Mutations on a nanobody against a hemerythrin-like domain

The target is a hemerythrin-like domain-containing protein from unclassified Rhizobium, and the binder is a nanobody. Both are numbered sequentially along the chains shown. Every structure and every binding outcome here is a computed estimate drawn from predicted interfaces; none has been measured.

Target: MQAVRLIHAGKMALCAELEDIADRLPGNVDELACLSLAERLLPGLRHAHAYEENVLFPLYDQIASYDRASLSTDRLRTEHVADAFFADDITAMLFELGHAGRLRDPETFGFMLRGFFEGLRRHVAFEVEHVAAVIADRTVRSLT
Starting nanobody: EVQLVESGGGLVQAGGSLRLSCVASGITISGSGMAWYRQPPGNERDWVATIYSEITSYADSVKGRFTVSRDNAKNTLYLQMNSLEPEDTATYYCWDDEEVIWGQGTLVTVSS

The predicted pose of the binder on its target:
């Protein structure tokens, strides 16, 4: 599952960029980094979500049906919706910060960033451990 | 050079059948997850079907009508499309998960 590894690595890289921005607030703003990330954050997440929802989750749901497991990917799809809304708000503030070099309330934005990227890290860790790993393990076993 | 080449597209009447082929070169498909996608005219590329080892999965819109399979000896992925509808009109793309590459596509047109 090389594509899922690249997708998850991409999300973790976005988290690291967001963390660097948060660590520089309130006064050591890298304006170009803010603008660059503002342009890539939501498109990057939507690209990852499309792969996960169209390829990864249906494979997992098929396996879960065979094993009569009760876990489904519906919760993860709901989290994708919430993350996309959150990323849209963050994107607007990254544009403001990158254009103006400052925000009215940089401390509040710092808390928003940390809430977002820590949540995203937990989401990726869950997909790696409980979705991608289950698919990988299933491929070595015969189905009867 | 790693390459995927789709073929078997064409014009077909509604209710008809087609079989698409995707020949891989430069990679061995037996160890890969592979998929079919389609792009209707003027629209985004939509997932159709995936095969990973013995496990297959299908978009709801094609379940029961389409079957994905592969022949490891011929290094070829197939999509058997039955009961075709005008809504199935699209360029169909083969995709490989391990190399993360696309084919060039093959056009399927379903007339009413």
């Amino acid at each position: 599952m090389q594509a899922v590894r690249l997708i998850h690595a991409g999300k973790m890289a976005l988290c690291a960029e967001l963390e660097d921005i948060a660590d520089r607030l309130p006064g050591n703003v890298d304006e170009l980094a803010c603008l660059s990330l503002a342009e890539r954050l939501l498109p990057g997440l939507r690209h990852a979500h499309a792969y996960e929802e169209n390829v990864l989750f249906p494979l997992y749901d098929q396996i879960a049906s065979y094993d009569r497991a009760s876990l489904s990917t519906d919760r993860l799809r709901t989290e994708h919706v919430a993350d996309a809304f959150f990323a849209d708000d963050i994107t607007a503030m990254l544009f403001e910060l990158g254009h103006a070099g400052r925000l009215r309330d940089p401390e509040t934005f710092g808390f928003m960033l940390r809430g977002f990227f820590e949540g995203l890290r937990r989401h990726v860790a869950f997909e790696v451990e409980h979705v991608a790993a289950v698919i990988a393990d299933r491929t070595v076993r015969s189905l009867t | 050079e790693v390459q995927l080449v789709e073929s078997g597209g064409g014009l077909v009447q509604a209710g008809g059948s087609l079989r698409l082929s995707c020949v891989a070169s430069g990679i061995t498909i037996s160890g890969s997850g592979m998929a079919w996608y389609r792009q209707p005219p003027g629209n985004e590329r939509d997932w159709v079907a995936t095969i990973y080892s013995e496990i297959t999965s299908y978009a709801d819109s094609v379940k029961g009508r389409f079957t994905v399979s592969r022949d490891n000896a011929k290094n070829t992925l197939y999509l058997q499309m039955n009961s075709l509808e005008p809504e199935d009109t699209a360029t169909y793309y083969c995709w490989d998960d391990e190399e993360v590459i696309w084919g060039q596509g093959t056009l399927v047109t379903v007339s009413s």

The starting nanobody is modelled against helical target residues around Asn54 to Ile63 and Ile135, plus the target's first residues. From CDR2, Thr50, Tyr52 and Ile55 all reach the target's Leu59, Ser57 meets Pro58, and Ser53 meets Thr139. Framework Trp47 lies against Asn54, Val55 and Pro58. From CDR3, Trp95 contacts Ala3 and Tyr51, Val100 contacts Gln2 and Leu6, and Asp97 hydrogen-bonds to Tyr51 and to the backbone of Gln2 and Ala3. This design is the first incumbent.

1. Problem: The binder's Tyr52, in CDR2, touches the target's Met1, Leu59 and Ile135. Is Y52S predicted to be a gain-of-affinity mutation?
Solution: No, predicted affinity falls sharply, and the incumbent stays. The model no longer settles on a placement for Ser52. A likely reason is size: serine is too small to replace tyrosine's broad aromatic contact.

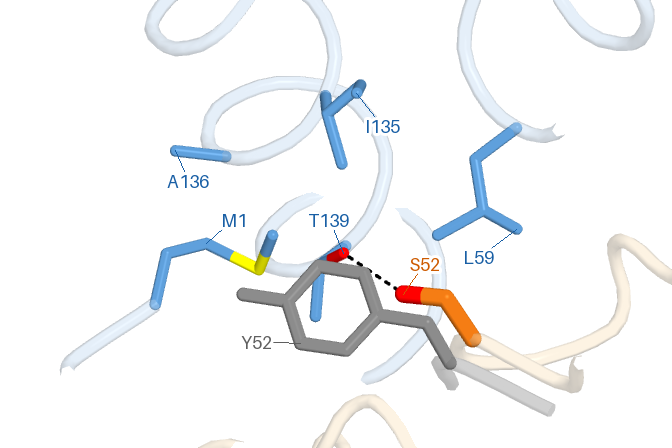
Close-up of Y52S near target residues Met1, Leu59 and Ile135, with the old side chain gray, the new one orange and the target's residues blue. Only one of the repeated predictions is pictured each time, with dashes for its possible hydrogen bonds; the discussion ignores those that don't recur across predictions.

2. Problem: Ser53, next along CDR2, rests on the target's Thr139. Claim: the S53G mutant and the incumbent are predicted to bind the target about equally. True or false?
Solution: True, about equally, so the incumbent stays. Gly53 has no steady target contact. Presumably the small serine contributes little here.

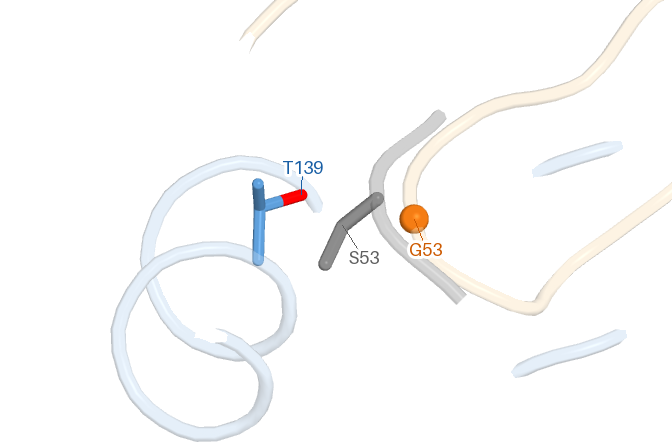
Close-up of S53G near the target's Thr139.

3. Problem: Y52R/S53P/T56L changes three CDR2 residues. Tyr52 touches Met1, Leu59 and Ile135, Ser53 touches Thr139, and Thr56 only grazes Gln62. Which better describes the predicted mutant: a stronger binder than the incumbent, or a weaker one?
Solution: A much weaker one; the incumbent stays. None of the three new residues has a reliable modelled position. Arg52 probably hurts by putting a charge where an aromatic ring met largely nonpolar residues, but the mutations are not separated.

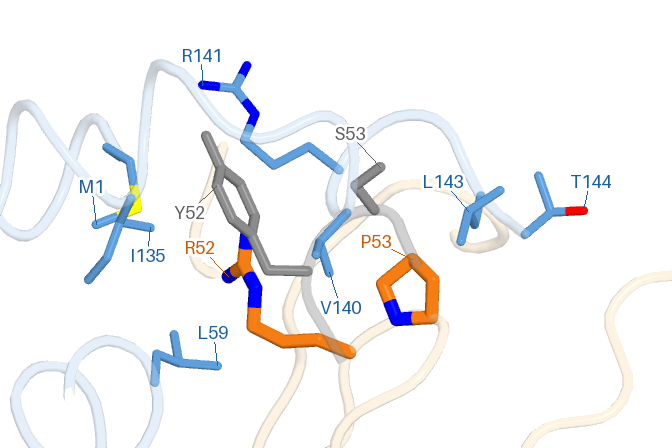
Close-up of Y52R and S53P near target residues Met1, Leu59, Ile135 and Arg141.

4. Problem: T50W/Y52I/D97W enlarges Thr50, which sits on Leu59, swaps Tyr52 for an aliphatic residue, and replaces CDR3's Asp97, which hydrogen-bonds to Tyr51 and the backbone of Gln2 and Ala3. Would this help or hurt the predicted interaction with the target?
Solution: Hurt, and badly; the incumbent stays. The modelled pose is too uncertain to yield new contacts. Trp97 lacks the acid group of Asp97, a plausible part of the loss, though three mutations share it.

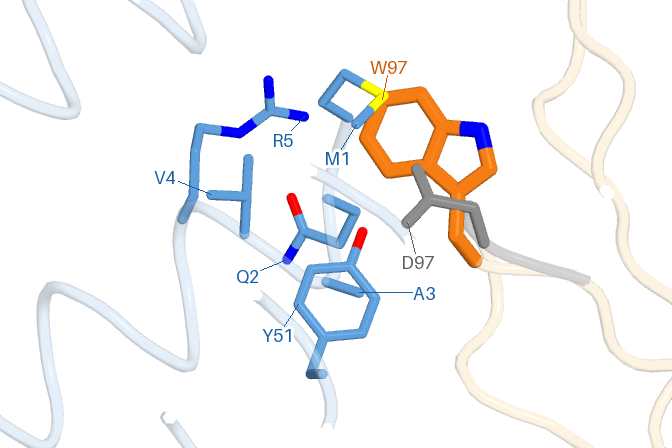
Close-up of D97W, laid onto the earlier design's pose, near target residues Met1, Gln2, Ala3 and Tyr51.

5. Problem: Ile55 in CDR2 lies against the target's Leu59, Gln62, Ile63 and Arg138. Thr56 lightly meets Gln62, and Glu98 in CDR3 lightly meets Met1, Gln2 and Arg5. So if I introduce I55T/T56R/E98W, does predicted binding go down?
Solution: Yes, it drops a long way, and the incumbent stays. No dependable new contacts emerge. Thr55 is smaller and more polar than isoleucine, which may weaken the greasy contact, but the other two mutations could matter as much.

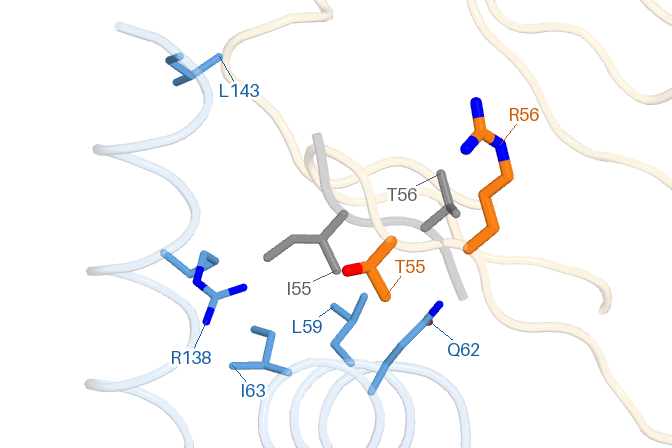
Close-up of I55T and T56R near target residues Leu59, Gln62, Ile63 and Arg138.

6. Problem: Thr28, in CDR1, has no steady contact with the target. Is T28D predicted to be a gain-of-affinity mutation?
Solution: No, predicted affinity is essentially unchanged, and the incumbent stays. Asp28 also makes no steady contact, although Thr50 now reaches Val55 as well. The likely reason is simply that position 28 lies away from the interface.

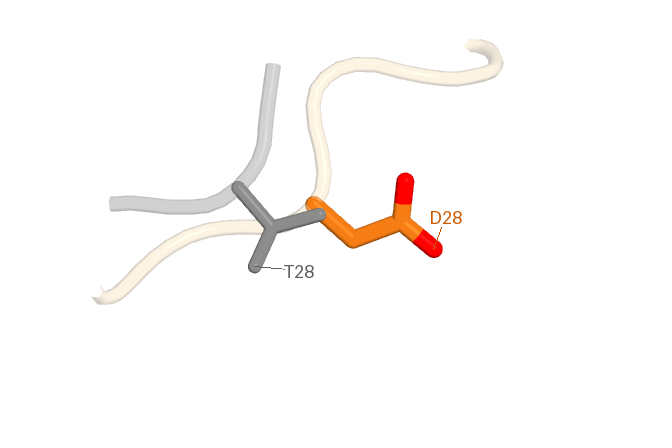
Close-up of T28D, where no target residue is close enough to be drawn.

7. Problem: Y52H/I55D/D97Y alters three contact residues: Tyr52 on Met1, Leu59 and Ile135; Ile55 on Leu59, Gln62, Ile63 and Arg138; and Asp97 with its hydrogen bonds. Claim: mutant and incumbent are predicted to bind about equally. True or false?
Solution: False; the mutant is predicted to bind far worse, and the incumbent stays. Its placement is unresolved. Asp55 probably suffers from putting a charge beside Leu59 and Ile63, but no single mutation can be blamed.

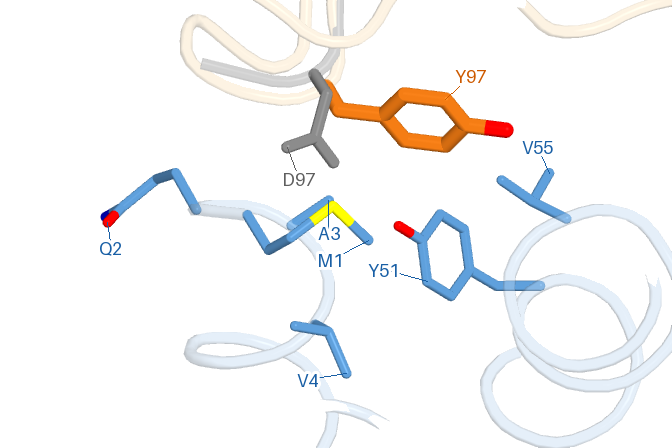
Close-up of D97Y, laid onto the earlier design's pose, near target residues Met1, Gln2, Ala3 and Tyr51.

8. Problem: Y52N/I55R/D97S changes the same three positions, with the same contacts at stake. Which better describes the predicted mutant: a stronger binder than the incumbent, or a weaker one?
Solution: A far weaker one; the incumbent stays. Again the model gives no trustworthy contacts. All three replacements are polar or charged, so the nonpolar surface of Tyr52 and Ile55 is probably missed, while Ser97 lacks aspartate's charge.

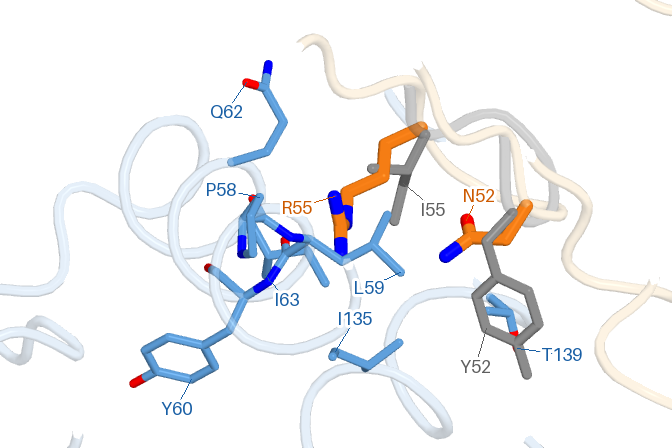
Close-up of I55R and Y52N, laid onto the earlier design's pose, near target residues Leu59, Gln62, Ile63 and Ile135.

9. Problem: S53T/D97E/V100N makes smaller changes. Ser53 meets Thr139, Asp97 holds its hydrogen bonds, and Val100 in CDR3 touches Gln2 and Leu6. Would this help or hurt the predicted interaction?
Solution: Hurt, plainly though less drastically than the losses above; the incumbent stays. The new contacts cannot be read with confidence. Glu97 keeps the charge but is longer, which may not suit this spot; Asn100 is also more polar than valine.

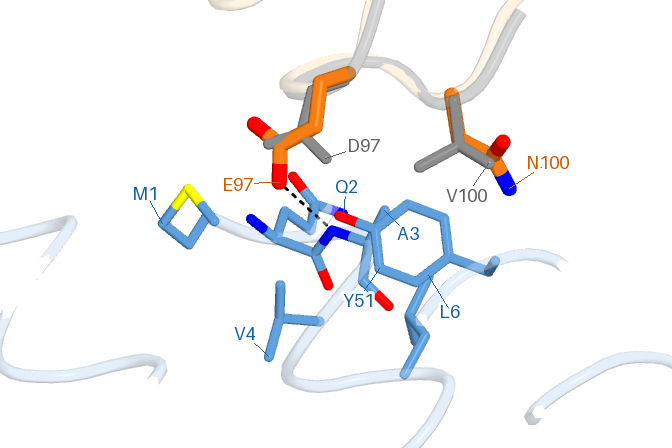
Close-up of D97E and V100N near target residues Gln2, Ala3, Leu6 and Tyr51.

10. Problem: Y52D/I55V/D97M puts an acid where Tyr52 touches Met1, Leu59 and Ile135, trims Ile55, and removes the acid of Asp97. So if I introduce it, does predicted binding go down?
Solution: Yes, it drops severely, and the incumbent stays. No clear pose is predicted. Asp52 loses the aromatic ring and Met97 loses the charge, either of which could plausibly contribute; the mild I55V cannot be judged alone.

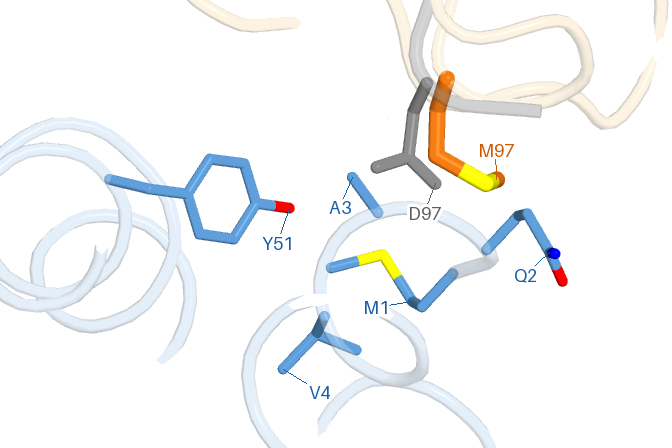
Close-up of D97M, laid onto the earlier design's pose, near target residues Met1, Gln2, Ala3 and Tyr51.

11. Problem: In T28S/G31D/V100Q, the CDR1 residues Thr28 and Gly31 have no steady target contact, while Val100 touches Gln2 and Leu6. Is this predicted to be a gain-of-affinity mutant?
Solution: No, predicted affinity is about the same, and the incumbent stays. Gln100 still meets Gln2 and Leu6, Asp31 only skims Leu143, and Thr50 adds Val55. The preserved contacts at position 100 probably explain the steady result.

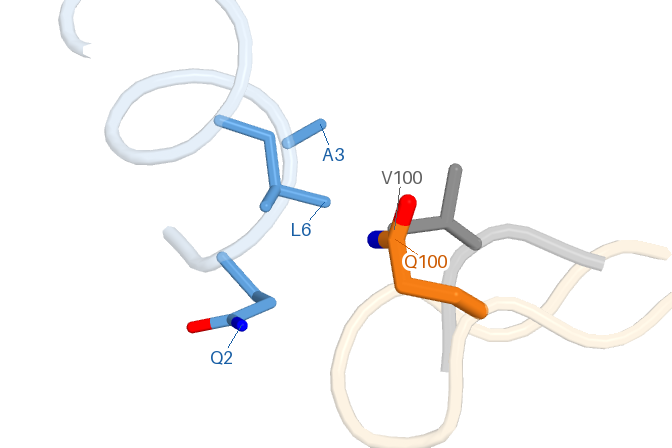
Close-up of V100Q near target residues Gln2, Ala3 and Leu6.

12. Problem: Ser57, at the end of the CDR2 contact, sits against the target's Pro58. Claim: the S57T mutant and the incumbent are predicted to bind about equally. True or false?
Solution: False; the mutant is predicted to bind far better and becomes the incumbent. Thr57 keeps Pro58 and adds Leu59. Threonine's extra methyl group likely gives more nonpolar contact while keeping the hydroxyl.

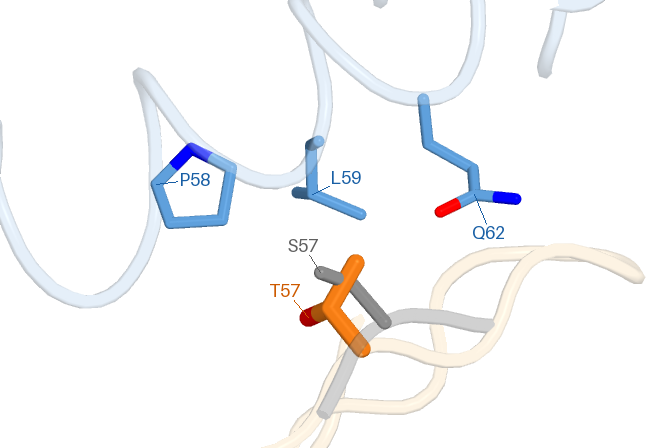
Close-up of S57T near target residues Pro58, Leu59 and Gln62.

13. Problem: T56S/T57I/V100R starts from the incumbent with Thr57. Thr56 grazes Gln62, Thr57 touches Pro58 and Leu59, and Val100 touches Gln2 and Leu6. Which better describes the predicted mutant: a stronger binder than the incumbent, or a weaker one?
Solution: A much weaker one; the incumbent stays. The modelled contacts are not reliable. Arg100 brings a large charged chain in place of a small nonpolar one, a possible cause, but Ile57 and Ser56 are not ruled out.

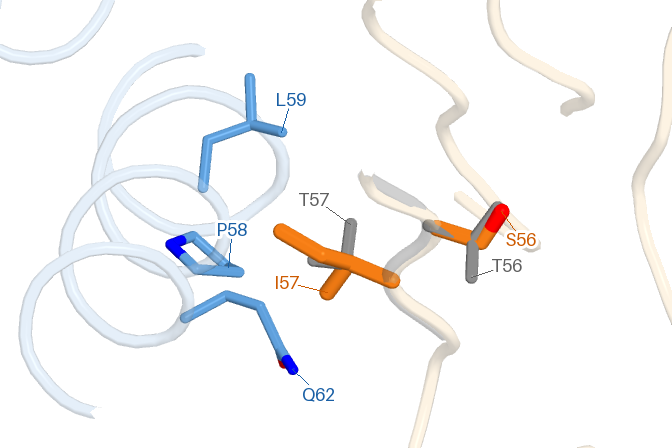
Close-up of T57I and T56S, laid onto the earlier design's pose, near target residues Pro58, Leu59 and Gln62.

14. Problem: G33L/S53G/E54D spans CDR1 and CDR2. Gly33 and Glu54 have no steady target contact, while Ser53 now hydrogen-bonds to Ser142. Would this help or hurt the predicted interaction?
Solution: Help, by a large margin; the mutant becomes the incumbent. Leu33 meets Met1, Val55 and Leu59, and Asp54 lightly touches Arg141. Gly53 loses its contact; Tyr52 leaves Met1 but hydrogen-bonds to the backbone of Ile135. Leu33's new nonpolar contact is the likeliest contributor, though it is not tested alone.

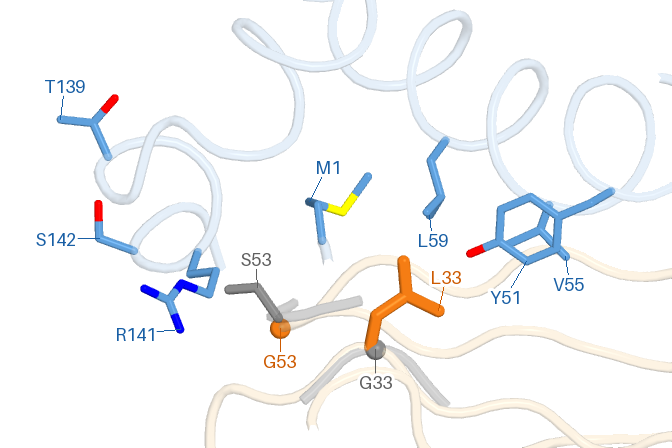
Close-up of G33L and S53G near target residues Met1, Val55, Leu59 and Ser142.

15. Problem: In G31Y/D54N/D97N, Gly31 has no steady contact, Asp54 skims Arg141, and Asp97 hydrogen-bonds to the backbone of Met1, Gln2 and Ala3. So if I introduce it, does predicted binding go down?
Solution: Yes, it drops greatly, and the incumbent stays. Tyr31 gains Leu143, and Glu98 gains a salt bridge with Arg5 and hydrogen bonds to the backbone of Met1 and Gln2. Asn97 keeps a backbone link to Ala3 and bonds to Tyr51, Asn54 has no steady contact, and Trp47 loses Val55. The lost negative charge at 97 may matter, but the contacts do not fully explain so large a fall.

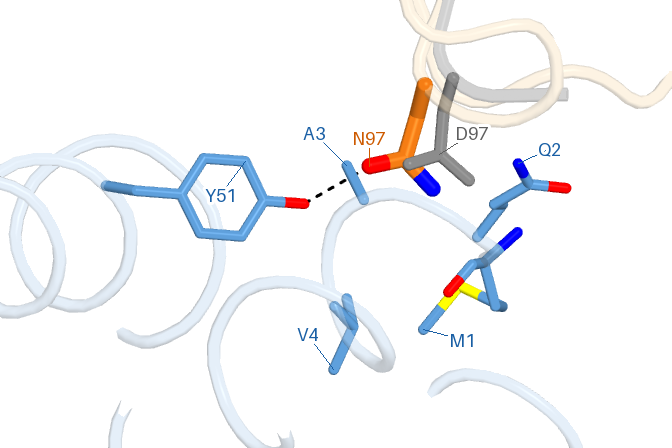
Close-up of D97N near target residues Met1, Gln2, Ala3 and Tyr51.

16. Problem: In T50Y/E98T/V100L, Thr50 sits on Leu59, Glu98 grazes Gln2, and Val100 touches Gln2. Is this predicted to be a gain-of-affinity mutant?
Solution: No, it reduces predicted affinity severely, and the incumbent stays. No firm pose is found. Tyr50 is much bulkier than threonine and may crowd a close contact, but the three mutations are not separated.

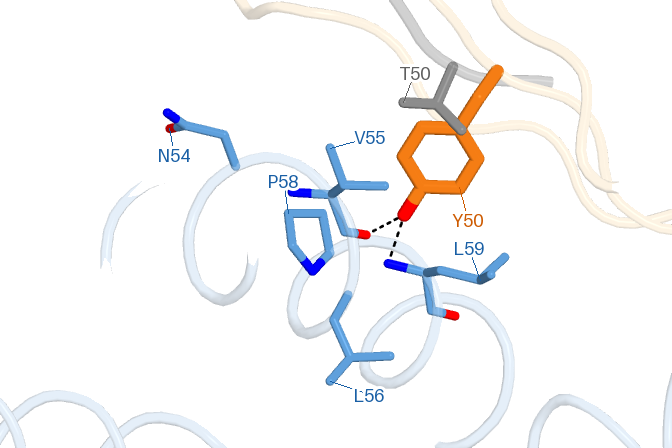
Close-up of T50Y near target residues Asn54, Val55, Pro58 and Leu59.

The best design overall is therefore the mutant from problem 14, which carries G33L/S53G/E54D/S57T relative to the start and is predicted to bind far better than it.

Final nanobody: EVQLVESGGGLVQAGGSLRLSCVASGITISGSLMAWYRQPPGNERDWVATIYGDITTYADSVKGRFTVSRDNAKNTLYLQMNSLEPEDTATYYCWDDEEVIWGQGTLVTVSS

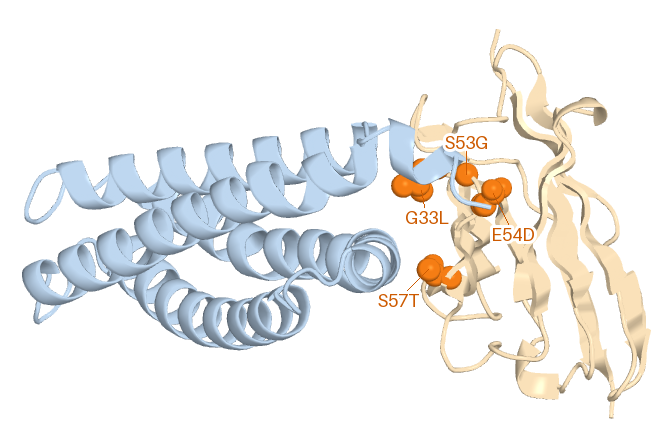
The whole final complex, with the target pale blue, the binder pale orange, and the side chains that differ from the start shown as orange spheres.

What does this target want from a binder? The predictions favor nonpolar and aromatic contact around the target's Leu59, beside a small acid facing its first residues. Tyr52 is the clearest requirement: serine alone costs a great deal, and every other replacement there sits in a losing combination. Thr57 is the clearest gain, since it is tested alone. Leu33 is promising, but its credit is shared.

Asp97 looks worth keeping, because all six replacements, including glutamate and asparagine, appear in weaker mutants, though never alone. The same caution covers Ile55 and Thr50, where every change tried comes in a losing group. Position 100 accepts glutamine in one neutral combination, while asparagine, arginine and leucine appear only in losing ones. Position 53 tolerates glycine, and position 28 seems free to vary. The predictions advise against removing Tyr52, and against changing several contact residues at once, which also hides the cause of any loss.